# Reading an antibody interface on sorcin

Let's begin with an arginine. It sits on a loop of sorcin, a calcium-binding protein, and offers a binder both a positive charge and a long side chain to lean against. Around it lie several helices and a second loop bearing glutamines.

Here is our target: MVQRDMSGTLGFNEFKELWAVLNGWRQHFINFDSDRSGTVDPQELQKALTTMGFRLSPQAVTAVAKRYSTHGKITFDDYIACCVKLRALTDSFRRRDTSQQGVVNFPVDAFIQCVMSI

And here is our starting antibody Fv: VH: EVQLVESGGGLVQPGGSLRLSCAASGFTFSSHDMNWVRQAPGKGLEWVGQIDNKAYDGTTHYAESVKGRFTISRDDSKNSLYLQMNSLKTEDTAVYYCARVAGIYDRGLDYWGQGTTVTVSS VL: DIVMTQTPLSLSVTPGQPASISCKSSQSLINYSGKSNLNWVLQKPGQSPQRLIYEASNRFSGVPDRFSGSGSGTDFTLKISRVEAEDVGVYYCMQSLLPTTFGQGTKLEIK

Computed backbone of the complex, before any changes:
């Protein structure tokens, strides 16, 4: 999901936080866009996501790259949508994973609510 | 109380081998990535490598200076981390520390062992 | 690899006076949440490293509040408001995403 409309529901401080996050994500994309094409391949995507602290298994990386690639490439917009989704999933999971074990109990209804609201 | 205790250091000649151990207690060992970090005499800290936790299949990662010579392994049933060092060089002389990654989200090294000394000299 | 550069490399301080150590990274350390993945560790004489600060500004458990971290992105500072004798040692900044890298260290001594 790509953020396209900063509606009047965002306060000044919330906008500053979002801007800082997006600038950080942008810098990581630029660092791994080795040919300056405006796209990255799945390996470069993995490196960018790992550098940002997302903890992804090889299987998770493959799924993410497949979901967000077009013809084997991930555009900047795809990358932003990817980061937004991953952050939202990670935050939802982390709220239930206070011991940082990487495993939580998710009641089915809560899981559906979490996934569908992102 | 989180504790990490390294052992197995000693004197070895160039080209030799050594196996270091790190005994962990006071936490769920299988849930944490574990690192080896070394410090040459009078020098700063240098990362050696990491082994991922059980949920991430124990995947290993190495500093370029040790790839192909060093092997990190773990035995979660014994709460133990290992470093197998082969083809040792004099520049491998250092105090070797094991260190724990805090968790899935906090990727820093929060607890360190006391270190074990490896000396590679003829 | 992300290069971590500390200044100064050595610092001599009168007890009770403040100290300040700078760390710069060759790439942004901003993580997915917008916080910076920057840690400070202290190695006291004859001891192993111990964690002081994580995520640039959070004190680790048991660390006195005279230690504070600040900065974001690529520029970071560790401050000690009033240096005590027990603060003697070598301070390292580090980032712990693969591969983990450390600054050169800053040796703090008491005058």

Every structure and outcome here is computed rather than measured, so each verdict on binding is a prediction. HC and LC mark the antibody's heavy and light chains, each numbered sequentially, and residues without a prefix are sorcin's. Our arginine is R55. Each trial is compared with the baseline, the best design so far.

## The R55 loop and its neighbors

Trial 1 pairs HC D52Y with LC Y32W, and predicted binding is about level with the baseline. In CDR-H2, a salt bridge to R55 gives way to packing. In CDR-L1, tryptophan keeps the tyrosine's contacts with F54, R87 and T90 and its backbone bond to M52, but loses hydrogen bonds to W25 and R94. Aromatic packing may offset the lost polar contacts. Neither swap is kept.

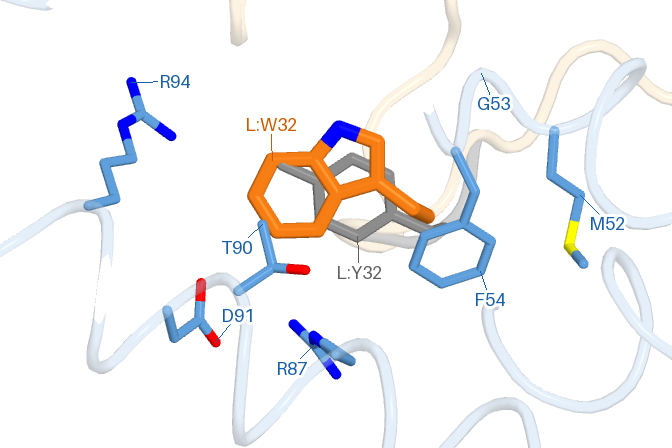
LC Y32W is shown near M52, F54, R87 and T90, with the old side chain gray, the new one orange and sorcin's residues blue. Here and below, any dashes link polar atoms that lie close in one sampled model; the text follows the consensus of the predictions, so the two can differ.

Introduced together in trial 2, HC D52L and HC Y56R are predicted to impair binding severely. The aspartate pairs with R55, while the tyrosine bonds to its backbone and lies along R55, L56 and S57. The variant cannot be placed reliably, so we can only infer that removing a negative charge and adding a positive one suits this arginine poorly.

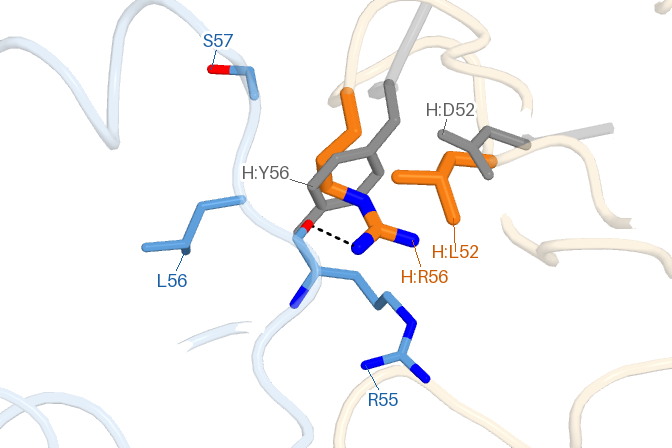
HC D52L and HC Y56R appear beside R55, L56 and S57.

Carrying HC Y56L alone, the trial 3 binder is expected to attach about as firmly as the baseline. Leucine gives up the hydrogen bond to the R55 backbone but still rests against R55 and S57, suggesting that nonpolar bulk is enough here. We stay with the starting design.

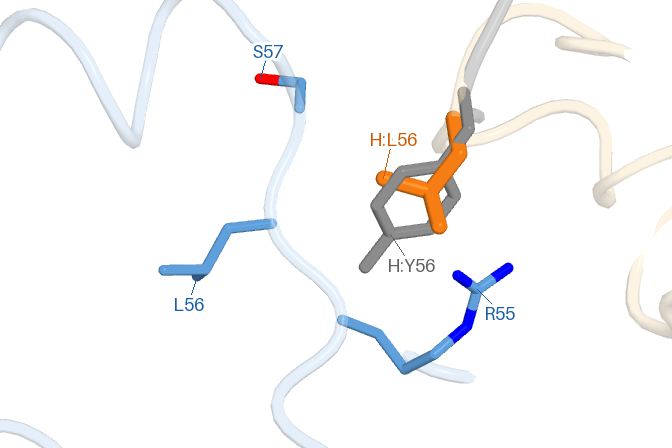
HC Y56L is drawn with R55, L56 and S57.

Trial 4 combines HC G103S with LC L97I, and according to the prediction it binds better than the baseline. In CDR-H3, serine only grazes Q100, as glycine does. In CDR-L3, isoleucine takes over leucine's contact with T51. A few hydrogen bonds elsewhere even disappear, so the contacts don't explain the gain. Both swaps go forward into the new baseline.

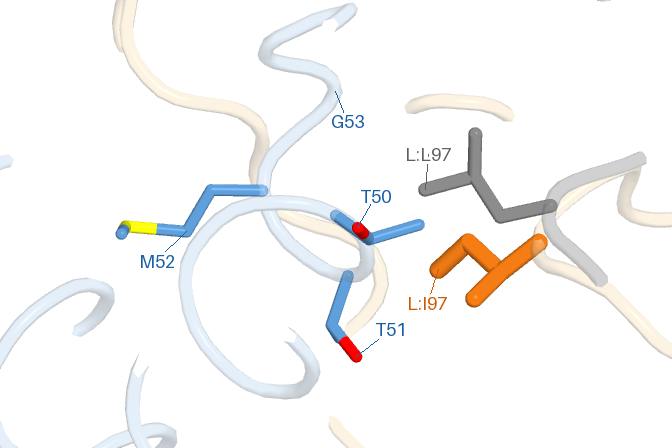
LC L97I sits beside the stretch from T50 to G53.

## The Q101 loop and the G24 helix

Trial 5 brings HC G58Y and HC I104P, with predicted binding much like the baseline's. Neither residue at HC 58 makes lasting contact with sorcin. In CDR-H3, proline keeps isoleucine's packing against G102 and adds Q101, to no evident benefit. The baseline stands.

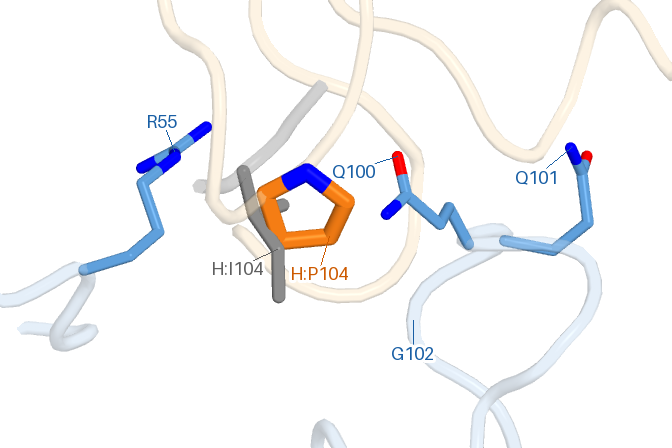
HC I104P is shown with R55, Q100, Q101 and G102.

When HC I104P is introduced with LC I30L in trial 6, modelled binding hardly changes. This time the proline only brushes the loop from Q100 to G102. In CDR-L1, leucine keeps the backbone hydrogen bond to H28 but loses isoleucine's contact with G24. We keep neither.

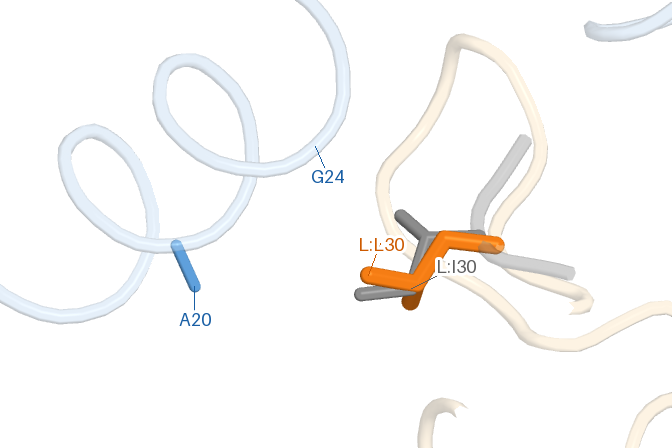
LC I30L appears near A20 and G24.

With LC I30L by itself, in trial 7, the binder is expected to hold about as firmly as the baseline. Now both the G24 packing and the H28 bond fade, which suggests that they contribute little by themselves. Isoleucine stays.

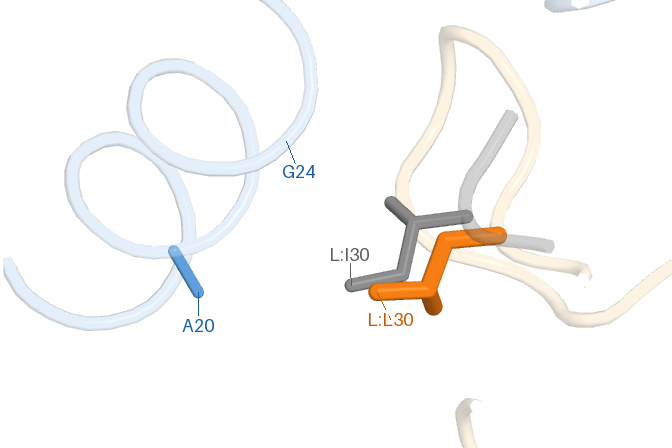
The single swap LC I30L is drawn with A20 and G24.

Trial 8 is HC T28H, in CDR-H1, and the prediction puts it alongside the baseline. Threonine scarcely reaches Q101, whereas the larger histidine packs against it. Meanwhile HC S31 loses its hydrogen bond to that glutamine, so one contact may simply replace another. The swap is set aside.

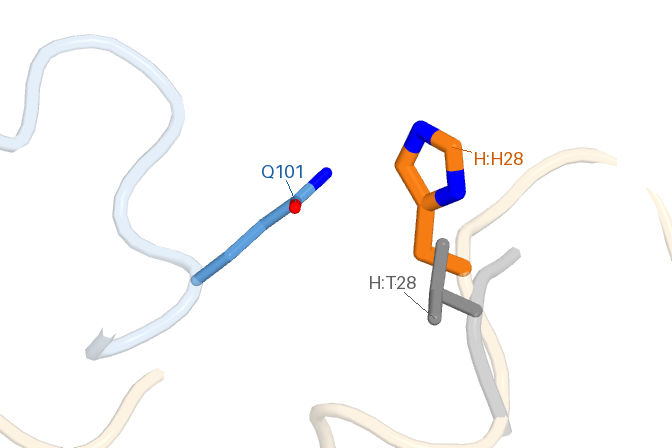
HC T28H is shown next to Q101.

## CDR-L1 and the edges of the R55 loop

Trial 9 makes the swap LC N31Q, predicted to bind more tightly than the baseline. Asparagine only skims W25 and M52. Glutamine carries the same amide one carbon farther out, where it hydrogen-bonds to the backbone of T51 and G53 and packs against M52. This swap comes alone, so it earns the credit, and reach is the likely reason. It joins the baseline.

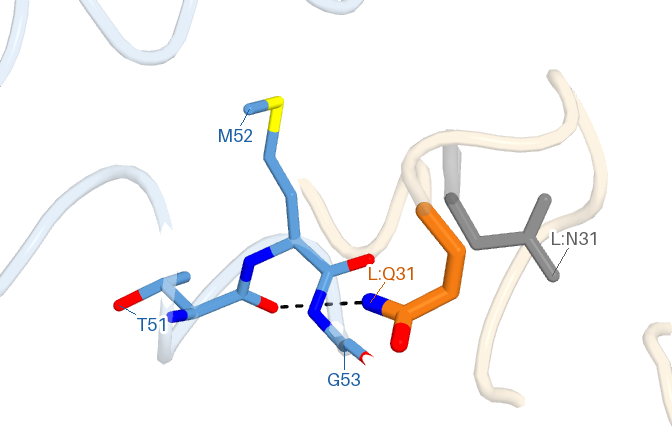
LC N31Q appears with T51, M52 and G53.

Introducing HC H32N and LC S28G in trial 10 has no clear effect on predicted binding. The HC position loses only a faint touch on Q101. Glycine, having no side chain, gives up serine's hydrogen bond and packing with sorcin's Q27, while HC T28 replaces HC S31 as a partner for Q101. The baseline is unchanged.

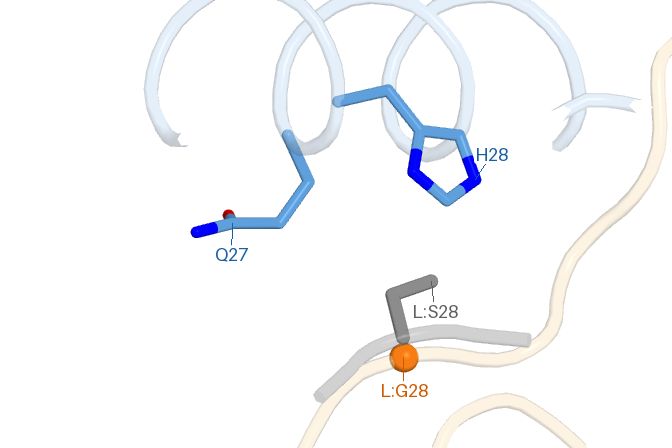
LC S28G is drawn beside sorcin's Q27 and H28.

Carrying HC N53D, the trial 11 binder is expected to attach about as firmly as the baseline. A negative charge near R55 could attract it, but aspartate, like asparagine, makes only glancing contact and forms no salt bridge. We retain the asparagine.

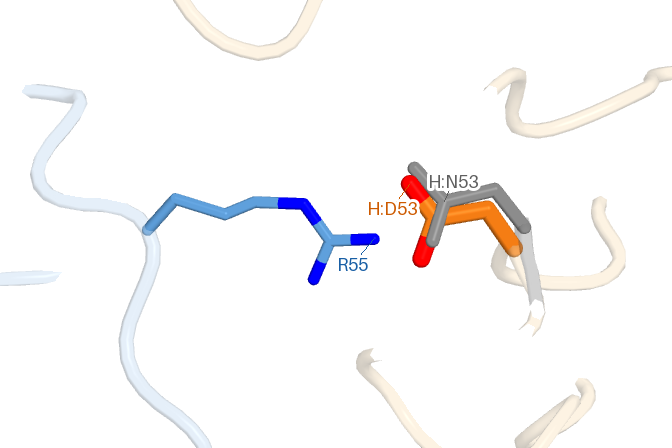
HC N53D is shown near R55.

Trial 12 joins HC I104P to LC Q31T, and the prediction is worse binding than the baseline. Proline contacts Q101 where isoleucine contacts G102. The short threonine loses glutamine's bonds to T51 and G53 and most of its contact with M52, and LC S28 loses its bond to Q27. Since the proline is tolerated in two earlier pairings, threonine is the likelier cause, though this trial doesn't isolate it.

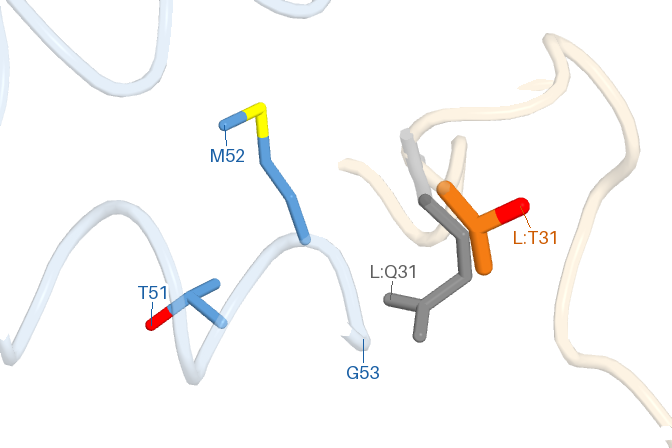
LC Q31T sits alongside T51, M52 and G53.

## The F54 pocket and the surrounding arginines

Trial 13 takes LC Y32F alone, predicted to bind more loosely than the baseline. Tyrosine lies against M52, G53, F54, R87 and T90. Without the hydroxyl, the ring leaves G53 and T90 and packs against the more hydrophobic W25, L49, C83 and L86. Its backbone bonds survive, but LC S28 loses its bond to Q27, and LC I30 lets go of G24 and H28. Perhaps the ring settles deeper at the expense of the whole loop's fit. Tyrosine stays.

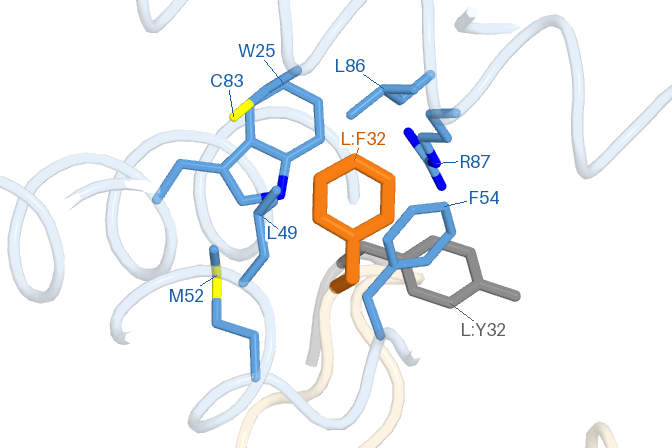
LC Y32F is shown among W25, L49, M52, F54, C83, L86 and R87.

Introduced in trial 14, HC Y56F and LC I97V leave predicted binding about the same. Phenylalanine cannot bond to the R55 backbone, but it extends the packing from R55 to L56 and S57. Valine, though smaller than isoleucine, still meets T51. Neither is carried forward.

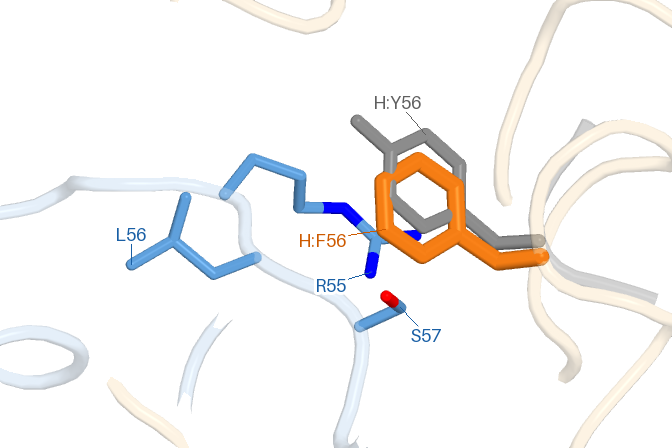
HC Y56F appears with R55, L56 and S57.

With HC D33W and LC S33D, the trial 15 binder is expected to attach more firmly than the baseline. In CDR-H1, tryptophan trades a salt bridge with R55 for packing, and a broad aromatic face is a good partner for arginine's flat, charged end. HC D52 still supplies a salt bridge. The LC aspartate, like serine, only brushes V21 and R87, and now R94 too, though its charge may suit those arginines.

Elsewhere, HC N53 and HC I104 gain bonds to the backbone of Q101 and Q100 respectively, HC A55 meets G102, and HC R107 no longer holds its positive charge close to R55. Against that, HC Y56 and HC S103 each lose a hydrogen bond. We cannot divide the credit, and both swaps enter the baseline.

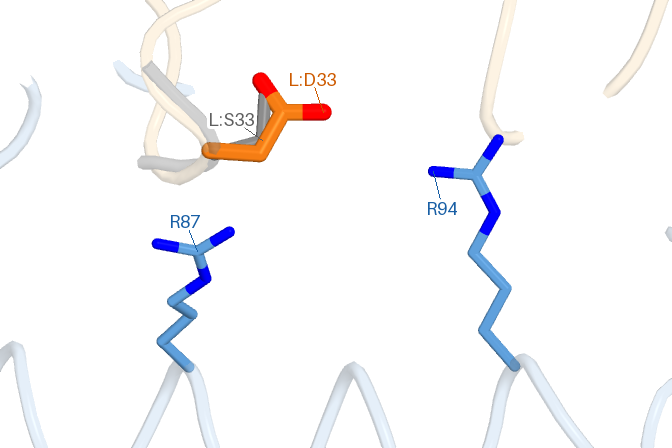
LC S33D is drawn near R87 and R94.

Trial 16 combines HC Y56Q with LC D33E, and according to the prediction it binds worse than the baseline. Glutamine loses the tyrosine's packing against R55, and HC A55 slips off G102. Glutamate keeps the negative charge and remains at the fringe, near V21 and R87. Lost packing is a plausible cause, but either swap could contribute. Both are dropped.

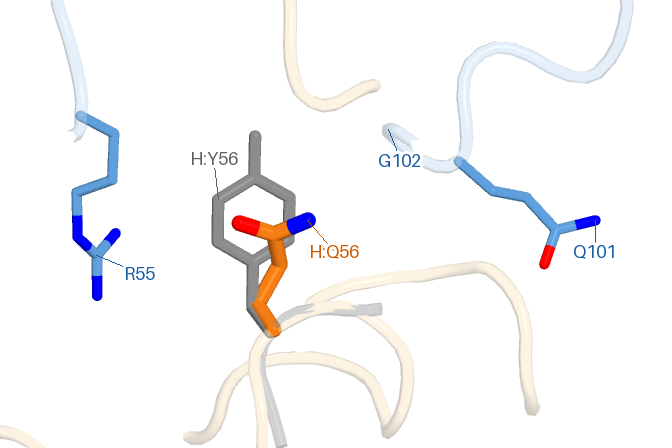
HC Y56Q is shown with R55, Q101 and G102.

Trial 17 pairs HC Y105L with LC Y32I, predicted to bind far more loosely than the baseline. The CDR-H3 tyrosine lies against R94, D97 and Q100 and hydrogen-bonds to D97, while the CDR-L1 tyrosine sits among M52, F54, R87 and T90. No dependable model of the new complex emerges. Smaller aliphatic side chains presumably cannot replace both rings, though we can't say which loss matters more. The baseline holds.

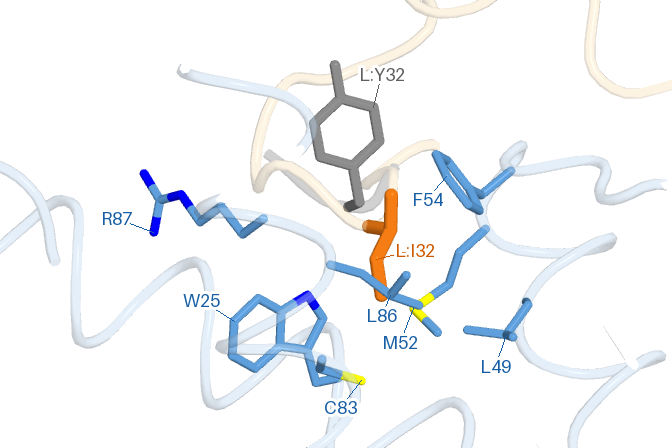
LC Y32I appears amid W25, L49, M52, F54, C83, L86 and R87.

## The whole interface

Our best design is the one from trial 15, predicted to bind far better than the start. It carries HC D33W, HC G103S, LC N31Q, LC S33D and LC L97I.

Here is its sequence: VH: EVQLVESGGGLVQPGGSLRLSCAASGFTFSSHWMNWVRQAPGKGLEWVGQIDNKAYDGTTHYAESVKGRFTISRDDSKNSLYLQMNSLKTEDTAVYYCARVASIYDRGLDYWGQGTTVTVSS VL: DIVMTQTPLSLSVTPGQPASISCKSSQSLIQYDGKSNLNWVLQKPGQSPQRLIYEASNRFSGVPDRFSGSGSGTDFTLKISRVEAEDVGVYYCMQSILPTTFGQGTKLEIK

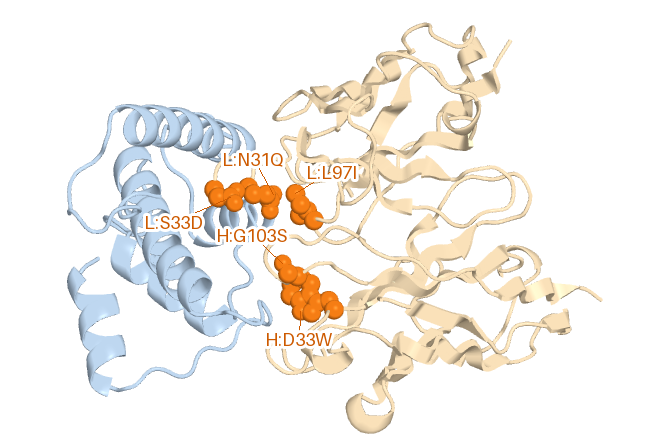
The final complex shows sorcin in pale blue and the binder in pale orange, with side chains that differ from the start as orange spheres.

So what does sorcin want? Around R55, the predictions favor an acid at HC 52 together with packing from tryptophan at HC 33 and an aromatic residue or leucine at HC 56. Near T51 and M52, they favor the long amide of glutamine at LC 31, our clearest single gain. They also favor keeping tyrosine at HC 105, against R94 and D97, and at LC 32, against F54 and R87, where tryptophan is tolerated in one pairing. Serine at HC 103, isoleucine at LC 97 and aspartate at LC 33 belong to the favored design, but like the HC 33 tryptophan, they earn their place only in pairs.

The predictions argue against phenylalanine at LC 32 and, on the evidence of paired swaps, against shortening LC 31, putting glutamine at HC 56, making the surroundings of R55 more positive, or removing the rings at HC 105 and LC 32 together.